Engineer: A valine sits among charged side chains on a helix of our target, a restriction endonuclease from Streptomyces lonarensis. The binder facing it is a nanobody.

The target, possibly one domain of the enzyme: MSPTAFEEACAELLVRDGFLDVRRVGGSGDLAADVLARDGEGRRVVVQCKRYLSPVGSGHLQRFNGTAVPEHGADLAVMVGLSGFTAPARAFAARHGIALVGDEELARWAVGTPLRAVLARPPDGGG

The starting nanobody: QVQLQESGGGLVQAGGSLRLSCAVSGSTSSIYILGWYRQAPGKQREFVASINKGGATFYRDSVKGRFTISRDNAKNTVYLQMNSLKPEDTAVYYCNAVLKDSDGGFEYRHYWGQGTQVTVSS

Co-folded model of the target and the binder:
């Protein structure tokens, strides 16, 4: 699955879940955002998708933290990591209020659990 | 472009049933997902149910088991069967179509009907 196809799959899950104004914006040229959306209360959701075959490290979370709110106005910043996140990345995300969708969360999201329910559970350390 | 026209709203007693219909016209082959949203006075519009091209359905938790979304492709119509209605279901119900914009490759545009009022009295 290409990076663009992965971004599109994430956007499709947001549409399935009833998010509004869903669009793909790409990664590198748009200050670390791949998909934008609004939830049912009008809050802005900013998503970055990482299709890496290894866990996403904290450097990516640090960069995303620096752009999600100031450049995109995020009320909810979400990072999706196909192969999960390192322990330092998870710690950084928890400190800064970045929601993580790792490999186990993504599997649940893909089979029908809505994003809000996926994010209501603590991250699984076993991925 | 698509146009959506809802019908079937009305007043019903709690515990009753109502079936909403939405006639869909225009560029219907481009529709990625069809759905229903609702808006109660003073509240934000909220998702109710959706159905994709393959017929897979998705529901807000509070209506799961009581509401059923379906579609008739021959008639270009989407339905919402609402059973065991509660006063909390009172709202204007909006039909929604999501089109995937293949020109430019990555935008999901929402098209809306005018809405139909559903009032559930206790």
């Amino acid at each position: 699955m290409s990076p663009t196809a992965f971004e599109e799959a994430c956007a499709e899950l947001l549409v399935r879940d009833g998010f509004l104004d869903v669009r793909r914006v790409g990664g590198s040229g748009d200050l670390a955002a791949d998909v934008l959306a609004r939830d049912g209360e009008g809050r802005r959701v900013v998503v970055q998708c990482k299709r890496y075959l290894s866990p996403v490290g904290s450097g990516h979370l640090q960069r995303f933290n620096g752009t999600a709110v100031p450049e995109h106005g995020a009320d909810l910043a979400v990072m999706v990591g196909l192969s999960g996140f390192t322990a330092p990345a998870r710690a950084f995300a928890a400190r800064h209020g970045i929601a993580l969708v790792g490999d186990e969360e993504l599997a649940r999201w893909a089979v029908g659990t809505p994003l809000r329910a996926v994010l209501a559970r603590p991250p699984d350390g076993g991925g | 472009q698509v146009q959506l026209q809802e019908s079937g709203g009305g007043l019903v007693q709690a515990g009753g049933s109502l079936r909403l219909s939405c006639a869909v016209s225009g560029s219907t082959s481009s529709i990625y997902i069809l759905g229903w949203y609702r808006q109660a006075p003073g509240k934000q519009r909220e998702f109710v149910a959706s159905i994709n091209k393959g017929g897979a359905t998705f529901y807000r938790d509070s209506v799961k088991g009581r509401f059923t979304i379906s579609r008739d492709n021959a008639k270009n119509t989407v339905y919402l069967q609402m059973n065991s209605l509660k006063p909390e279901d009172t709202a204007v119900y909006y039909c929604n179509a999501v089109l995937k914009d293949s020109d430019g490759g990555f935008e999901y545009r929402h098209y809306w009907g005018q809405g139909t009022q559903v009032t559930v009295s206790s």

Analyst: That valine is V15, and the nanobody's Y32, V98 and Y108 gather around it. Numbering is sequential along each chain, not by antibody convention. All structures and binding effects here are predictions, and experiments might show otherwise.

Engineer: What does the binder mutation K100Y, in CDR3, do?

Analyst: It is predicted to bind far worse than the starting design, our reference. K100 forms salt bridges with the target's E8 and E12, while the tyrosine variant cannot be placed reliably. Losing a positive charge beside those glutamates is the likely cause.

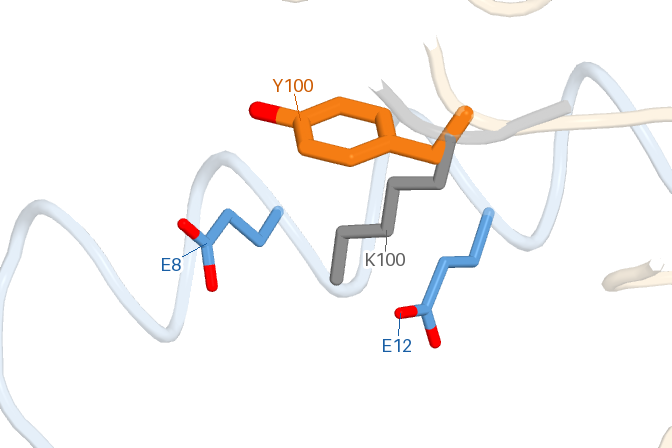
K100Y near target E8 and E12, with the old side chain gray, the new one orange and target residues blue. Throughout, dashed lines are the polar contacts of just the one model drawn; the text follows the consensus of the predictions, so the two can differ.

Engineer: And H110W, further along CDR3?

Analyst: A large predicted loss. H110 rests against target L20, and with tryptophan no dependable complex emerges. Although leucine generally suits hydrophobic partners, the double ring may be too bulky here.

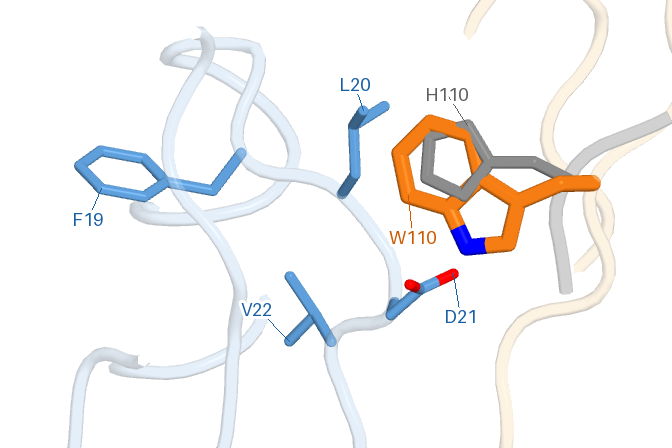
H110W beside target F19, L20, D21 and V22.

Engineer: How about F58L in CDR2 with E107D in CDR3?

Analyst: The pair ranks far lower. F58 lies against the target's R16, D17 and P114, and E107 against R23, but the variant's placement is uncertain. Either removing the flat ring or shortening the acid could be responsible.

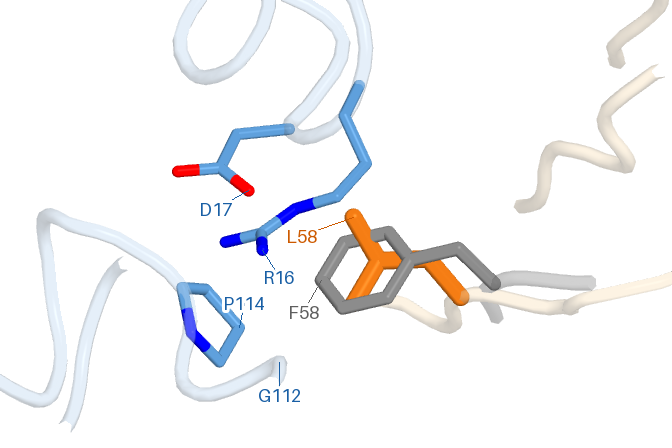
F58L with target R16, D17, G112 and P114.

Engineer: What comes of Y32F in CDR1 with H110N?

Analyst: This is predicted to bind better and becomes the reference. F32 keeps the tyrosine's contacts with target E12 and V15, while N110 only grazes L20 and D21, where histidine leaned on L20. These contacts don't explain the gain, and neither mutation can take sole credit.

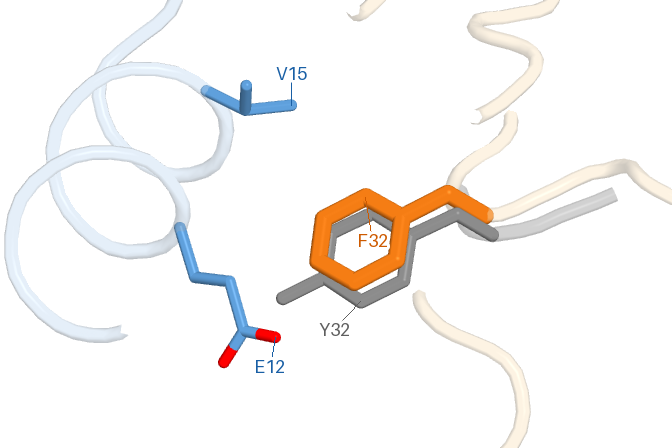
Y32F beside target E12 and V15.

Engineer: This round combines F58N with G105T and F106W in CDR3. How does it fare?

Analyst: It is expected to reduce affinity sharply. In the reference, F58 covers target R16, D17 and P114, and G105 brushes R24. F106 touches target E8, A11 and R24, with a backbone hydrogen bond to R24. The variant has no trustworthy arrangement, so the cause stays open.

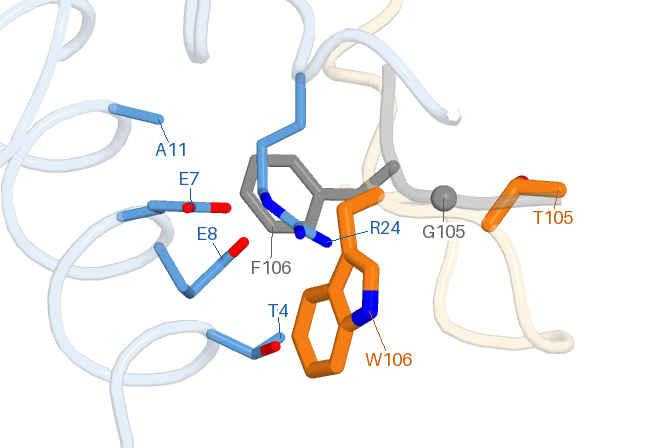
F106W and G105T near target T4, E7, E8, A11 and R24.

Engineer: And F106V alone?

Analyst: A predicted gain, and it is carried forward. V106 keeps the backbone bond and packing with target R24, but here gives up the ring's contacts with E8 and A11. Meanwhile, binder Y108 gains a hydrogen bond to E8. Valine favors an extended backbone, and its smaller size may let Y108 settle against the helix.

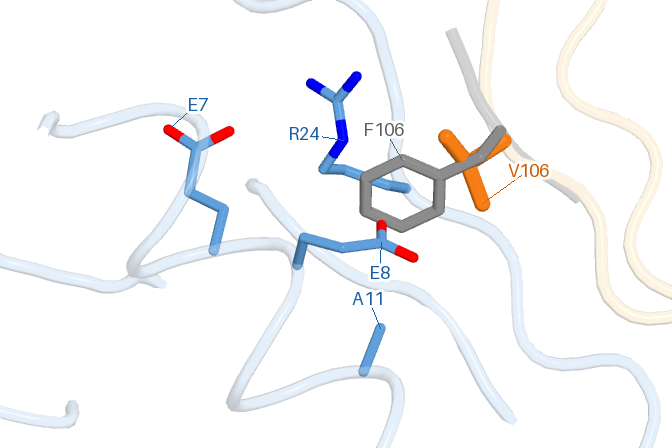
F106V with target E7, E8, A11 and R24.

Engineer: What about K100L with E107T?

Analyst: Together they are predicted to be very harmful, leaving no reliable fit. E107 only skims target V22 and R23, whereas K100 pairs with E8 and E12. Leucine cannot form those salt bridges, so the missing charge is again a suspect, though E107T may contribute.

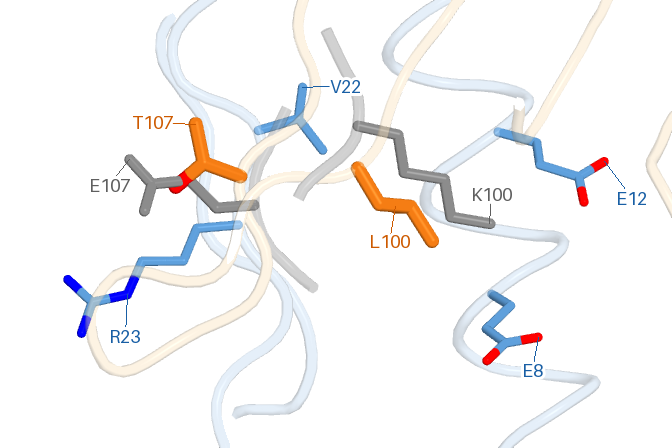
K100L and E107T near target E8, E12, V22 and R23.

Engineer: Suppose we make S30R in CDR1, the reversion F32Y, and F58Y.

Analyst: That ranks higher, and all three enter the reference. Like phenylalanine, Y58 lies against target R16 and G112. It loses the P114 contact but adds hydrogen bonds to D17 and the G112 backbone, plausibly through its hydroxyl. Binder position 30 has no lasting contact either way, Y32 keeps target V15 but leaves E12, and K100 loses its E12 salt bridge. The new bonds could explain the gain, but F58Y is not isolated.

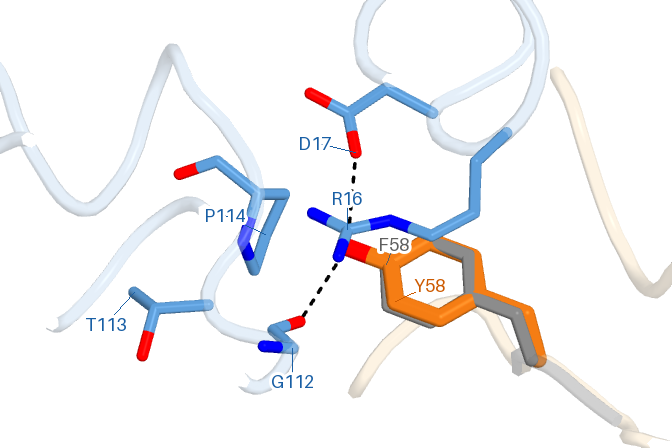
F58Y among target R16, D17, G112, T113 and P114.

Engineer: What do G54D and A56S do in CDR2?

Analyst: They are predicted to be harmless but no help, so the reference stays. Neither position holds a contact with the target before or after, which probably explains the tolerance.

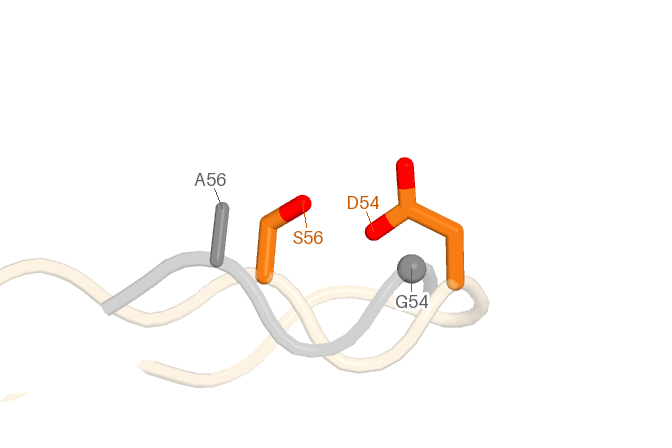
G54D and A56S, with no target residue close enough to draw.

Engineer: And K53R, also in CDR2, with G54D and E107V?

Analyst: That combination is predicted to bind much worse. Positions 53 and 54 never engage the target steadily. V107 settles against target R23, where glutamate only brushed V22 and R23, so the contacts alone don't account for the drop.

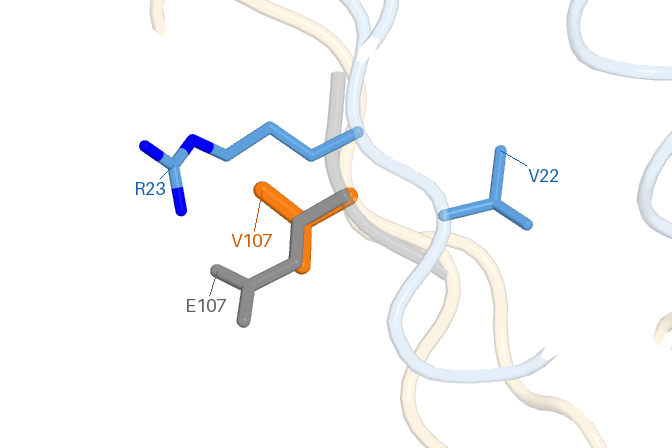
E107V beside target V22 and R23.

Engineer: What does E107V do by itself?

Analyst: It ranks lower, though less severely. Valine again lies against target R23, so closer packing need not help. Glutamate may offer a loose attraction to that arginine which valine lacks. The steeper drop in the previous round suggests that K53R, G54D or their combination adds a cost.

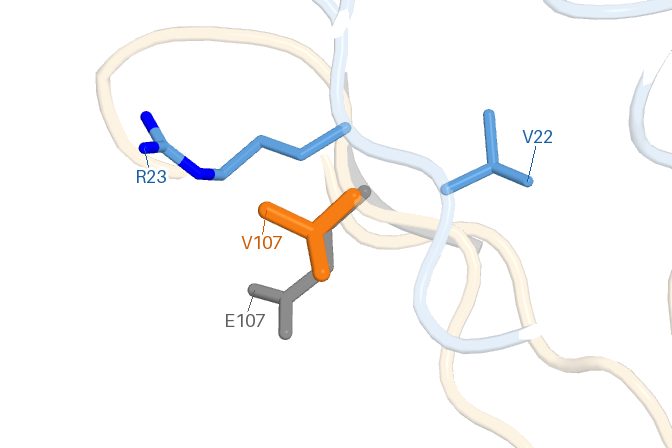
E107V as a single mutation, with target V22 and R23.

Engineer: How does A56S fare with R109T in CDR3?

Analyst: The predicted loss is large. Neither position has a steady target contact in either design, so contacts offer no explanation. Since A56S is tolerated alongside G54D, R109T is the likelier cause, perhaps by altering the shape of CDR3.

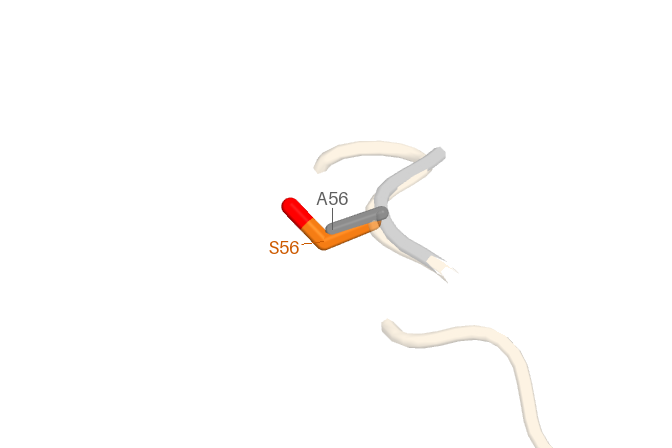
A56S, with no target residue near enough to show.

Engineer: What about V98I, near the start of CDR3?

Analyst: It is expected to reduce affinity greatly. In the reference, V98 just reaches target V15, and with isoleucine the binder finds no convincing position. Even one extra carbon may crowd this spot or disturb the loop's base.

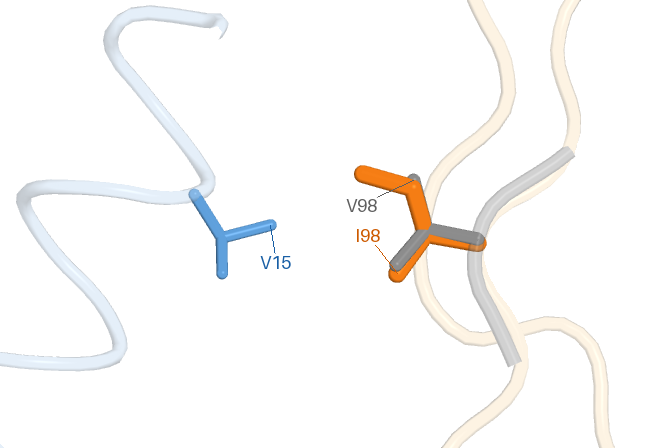
V98I near target V15, with the variant laid onto the earlier design's pose.

Engineer: Take Y32V, K100A and Y108R together. What happens?

Analyst: They rank far lower, and the complex becomes uncertain. Y32 touches target V15, and K100 forms a salt bridge with E8. Y108 covers V15 and V22, hydrogen bonds to E8 and pairs with the V22 backbone. The mutations probably strip away both aromatic cover and a charge pair, but their effects cannot be separated.

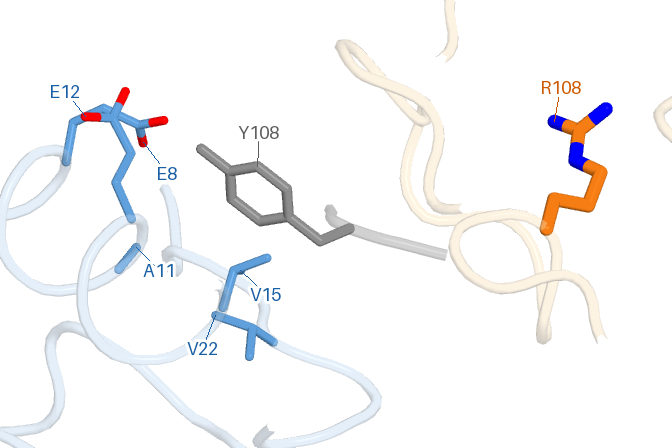
Y108R near target E8, A11, E12, V15 and V22, with the variant laid onto the earlier design's pose.

Engineer: And Y58T, V106W and Y108K?

Analyst: This variant is predicted to bind far worse and has no dependable placement. Threonine is probably too short for Y58's bonds to target D17 and G112. Tryptophan may crowd the spot where V106 meets E8 and R24, and lysine lacks the ring that Y108 sets against V15 and V22. Any of these could matter.

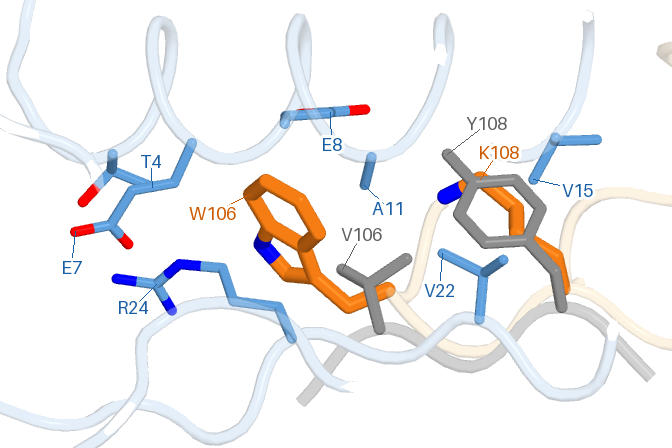
V106W and Y108K with target T4, E7, E8, A11, V15, V22 and R24.

Engineer: What follows from I33D in CDR1 and G104L in CDR3?

Analyst: Predicted binding is about the same, and neither is kept. I33 lightly touches target V15 and R16, and D33 still grazes V15. G104 skims target G26, while L104 has no lasting contact. Both positions seem peripheral enough to accept very different chemistry.

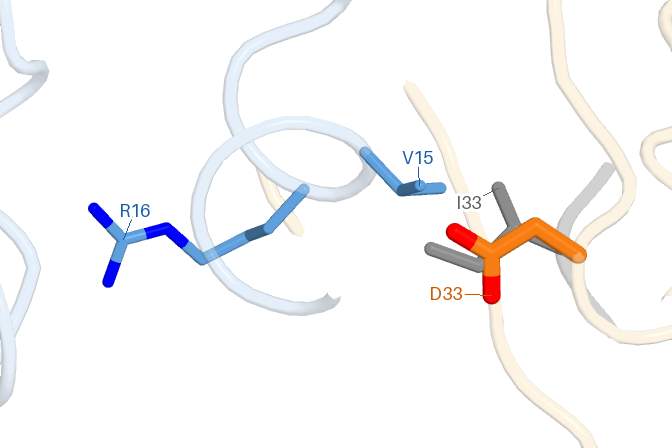
I33D beside target V15 and R16.

Engineer: How about Y32F with Y108D?

Analyst: A large predicted loss, and the binder shifts. D108 has a backbone hydrogen bond to target R23 in place of tyrosine's contacts with E8, V15 and V22. Position 32 moves from target V15 to E8, A11 and R24. Binder Y37 switches its backbone partner from G18 to F19, Q44 leaves E41, and Y58 loses its D17 bond, while I33 meets E12 and F47 meets V15. Because F32 appears in earlier references, Y108D is the likelier cause, putting a short acid where a ring covered hydrophobic residues.

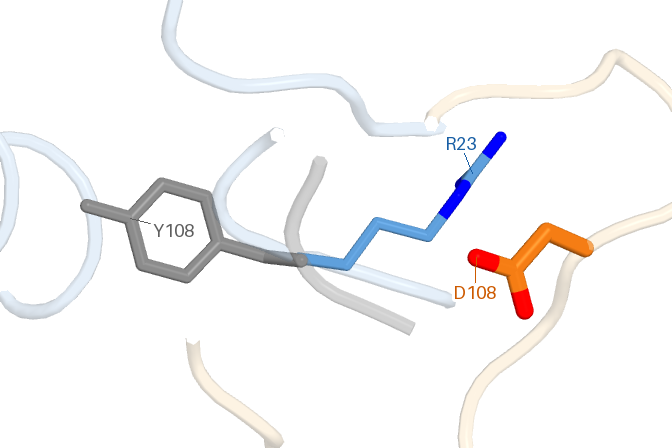
Y108D near target R23, with the old binder laid onto the new pose.

Engineer: Which design comes out best overall?

Analyst: The one carrying S30R, F58Y, F106V and H110N, with Y32 restored. It ranks far higher than the start, and its predicted interface is moderately confident.

Its sequence: QVQLQESGGGLVQAGGSLRLSCAVSGSTSRIYILGWYRQAPGKQREFVASINKGGATYYRDSVKGRFTISRDNAKNTVYLQMNSLKPEDTAVYYCNAVLKDSDGGVEYRNYWGQGTQVTVSS

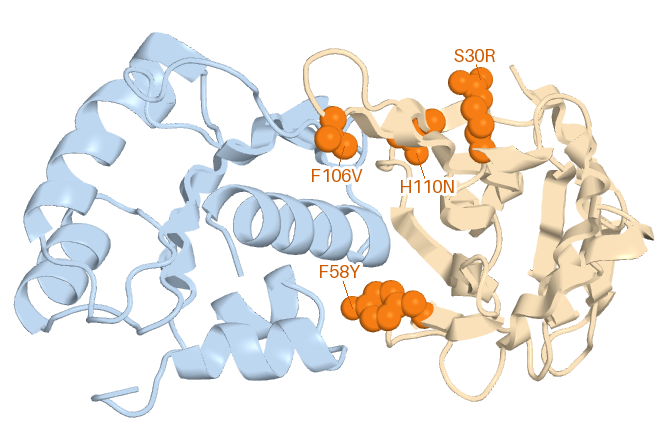
The final complex, with the target pale blue, the binder pale orange and side chains that differ from the start as orange spheres.

Engineer: So what does this target want from a binder?

Analyst: The predictions favor a CDR3 whose backbone pairs with target V22 and R24. They prefer valine to phenylalanine at binder position 106, and favor tyrosine at 108 to cover V15 and V22 and bond to E8. Lysine suits 100, facing E8, and glutamate suits 107, near R23. In CDR2, tyrosine at 58 appears to offer both a ring and hydrogen bonds to target D17 and G112.

Around these, the favored design keeps an aromatic at 32 against target V15 and a modest polar residue at 110 beside L20. Framework Y37, F47 and W112 cover the target's G18 and L20 patch, and Q44 meets E41, though no round tests alternatives there.

The predictions argue against tryptophan at 110, isoleucine at 98, valine at 107 and removing the charge at 100. On weaker evidence from combined mutations, they also disfavor losing the ring at 58 or 108, putting tryptophan at 106, and replacing R109 with threonine.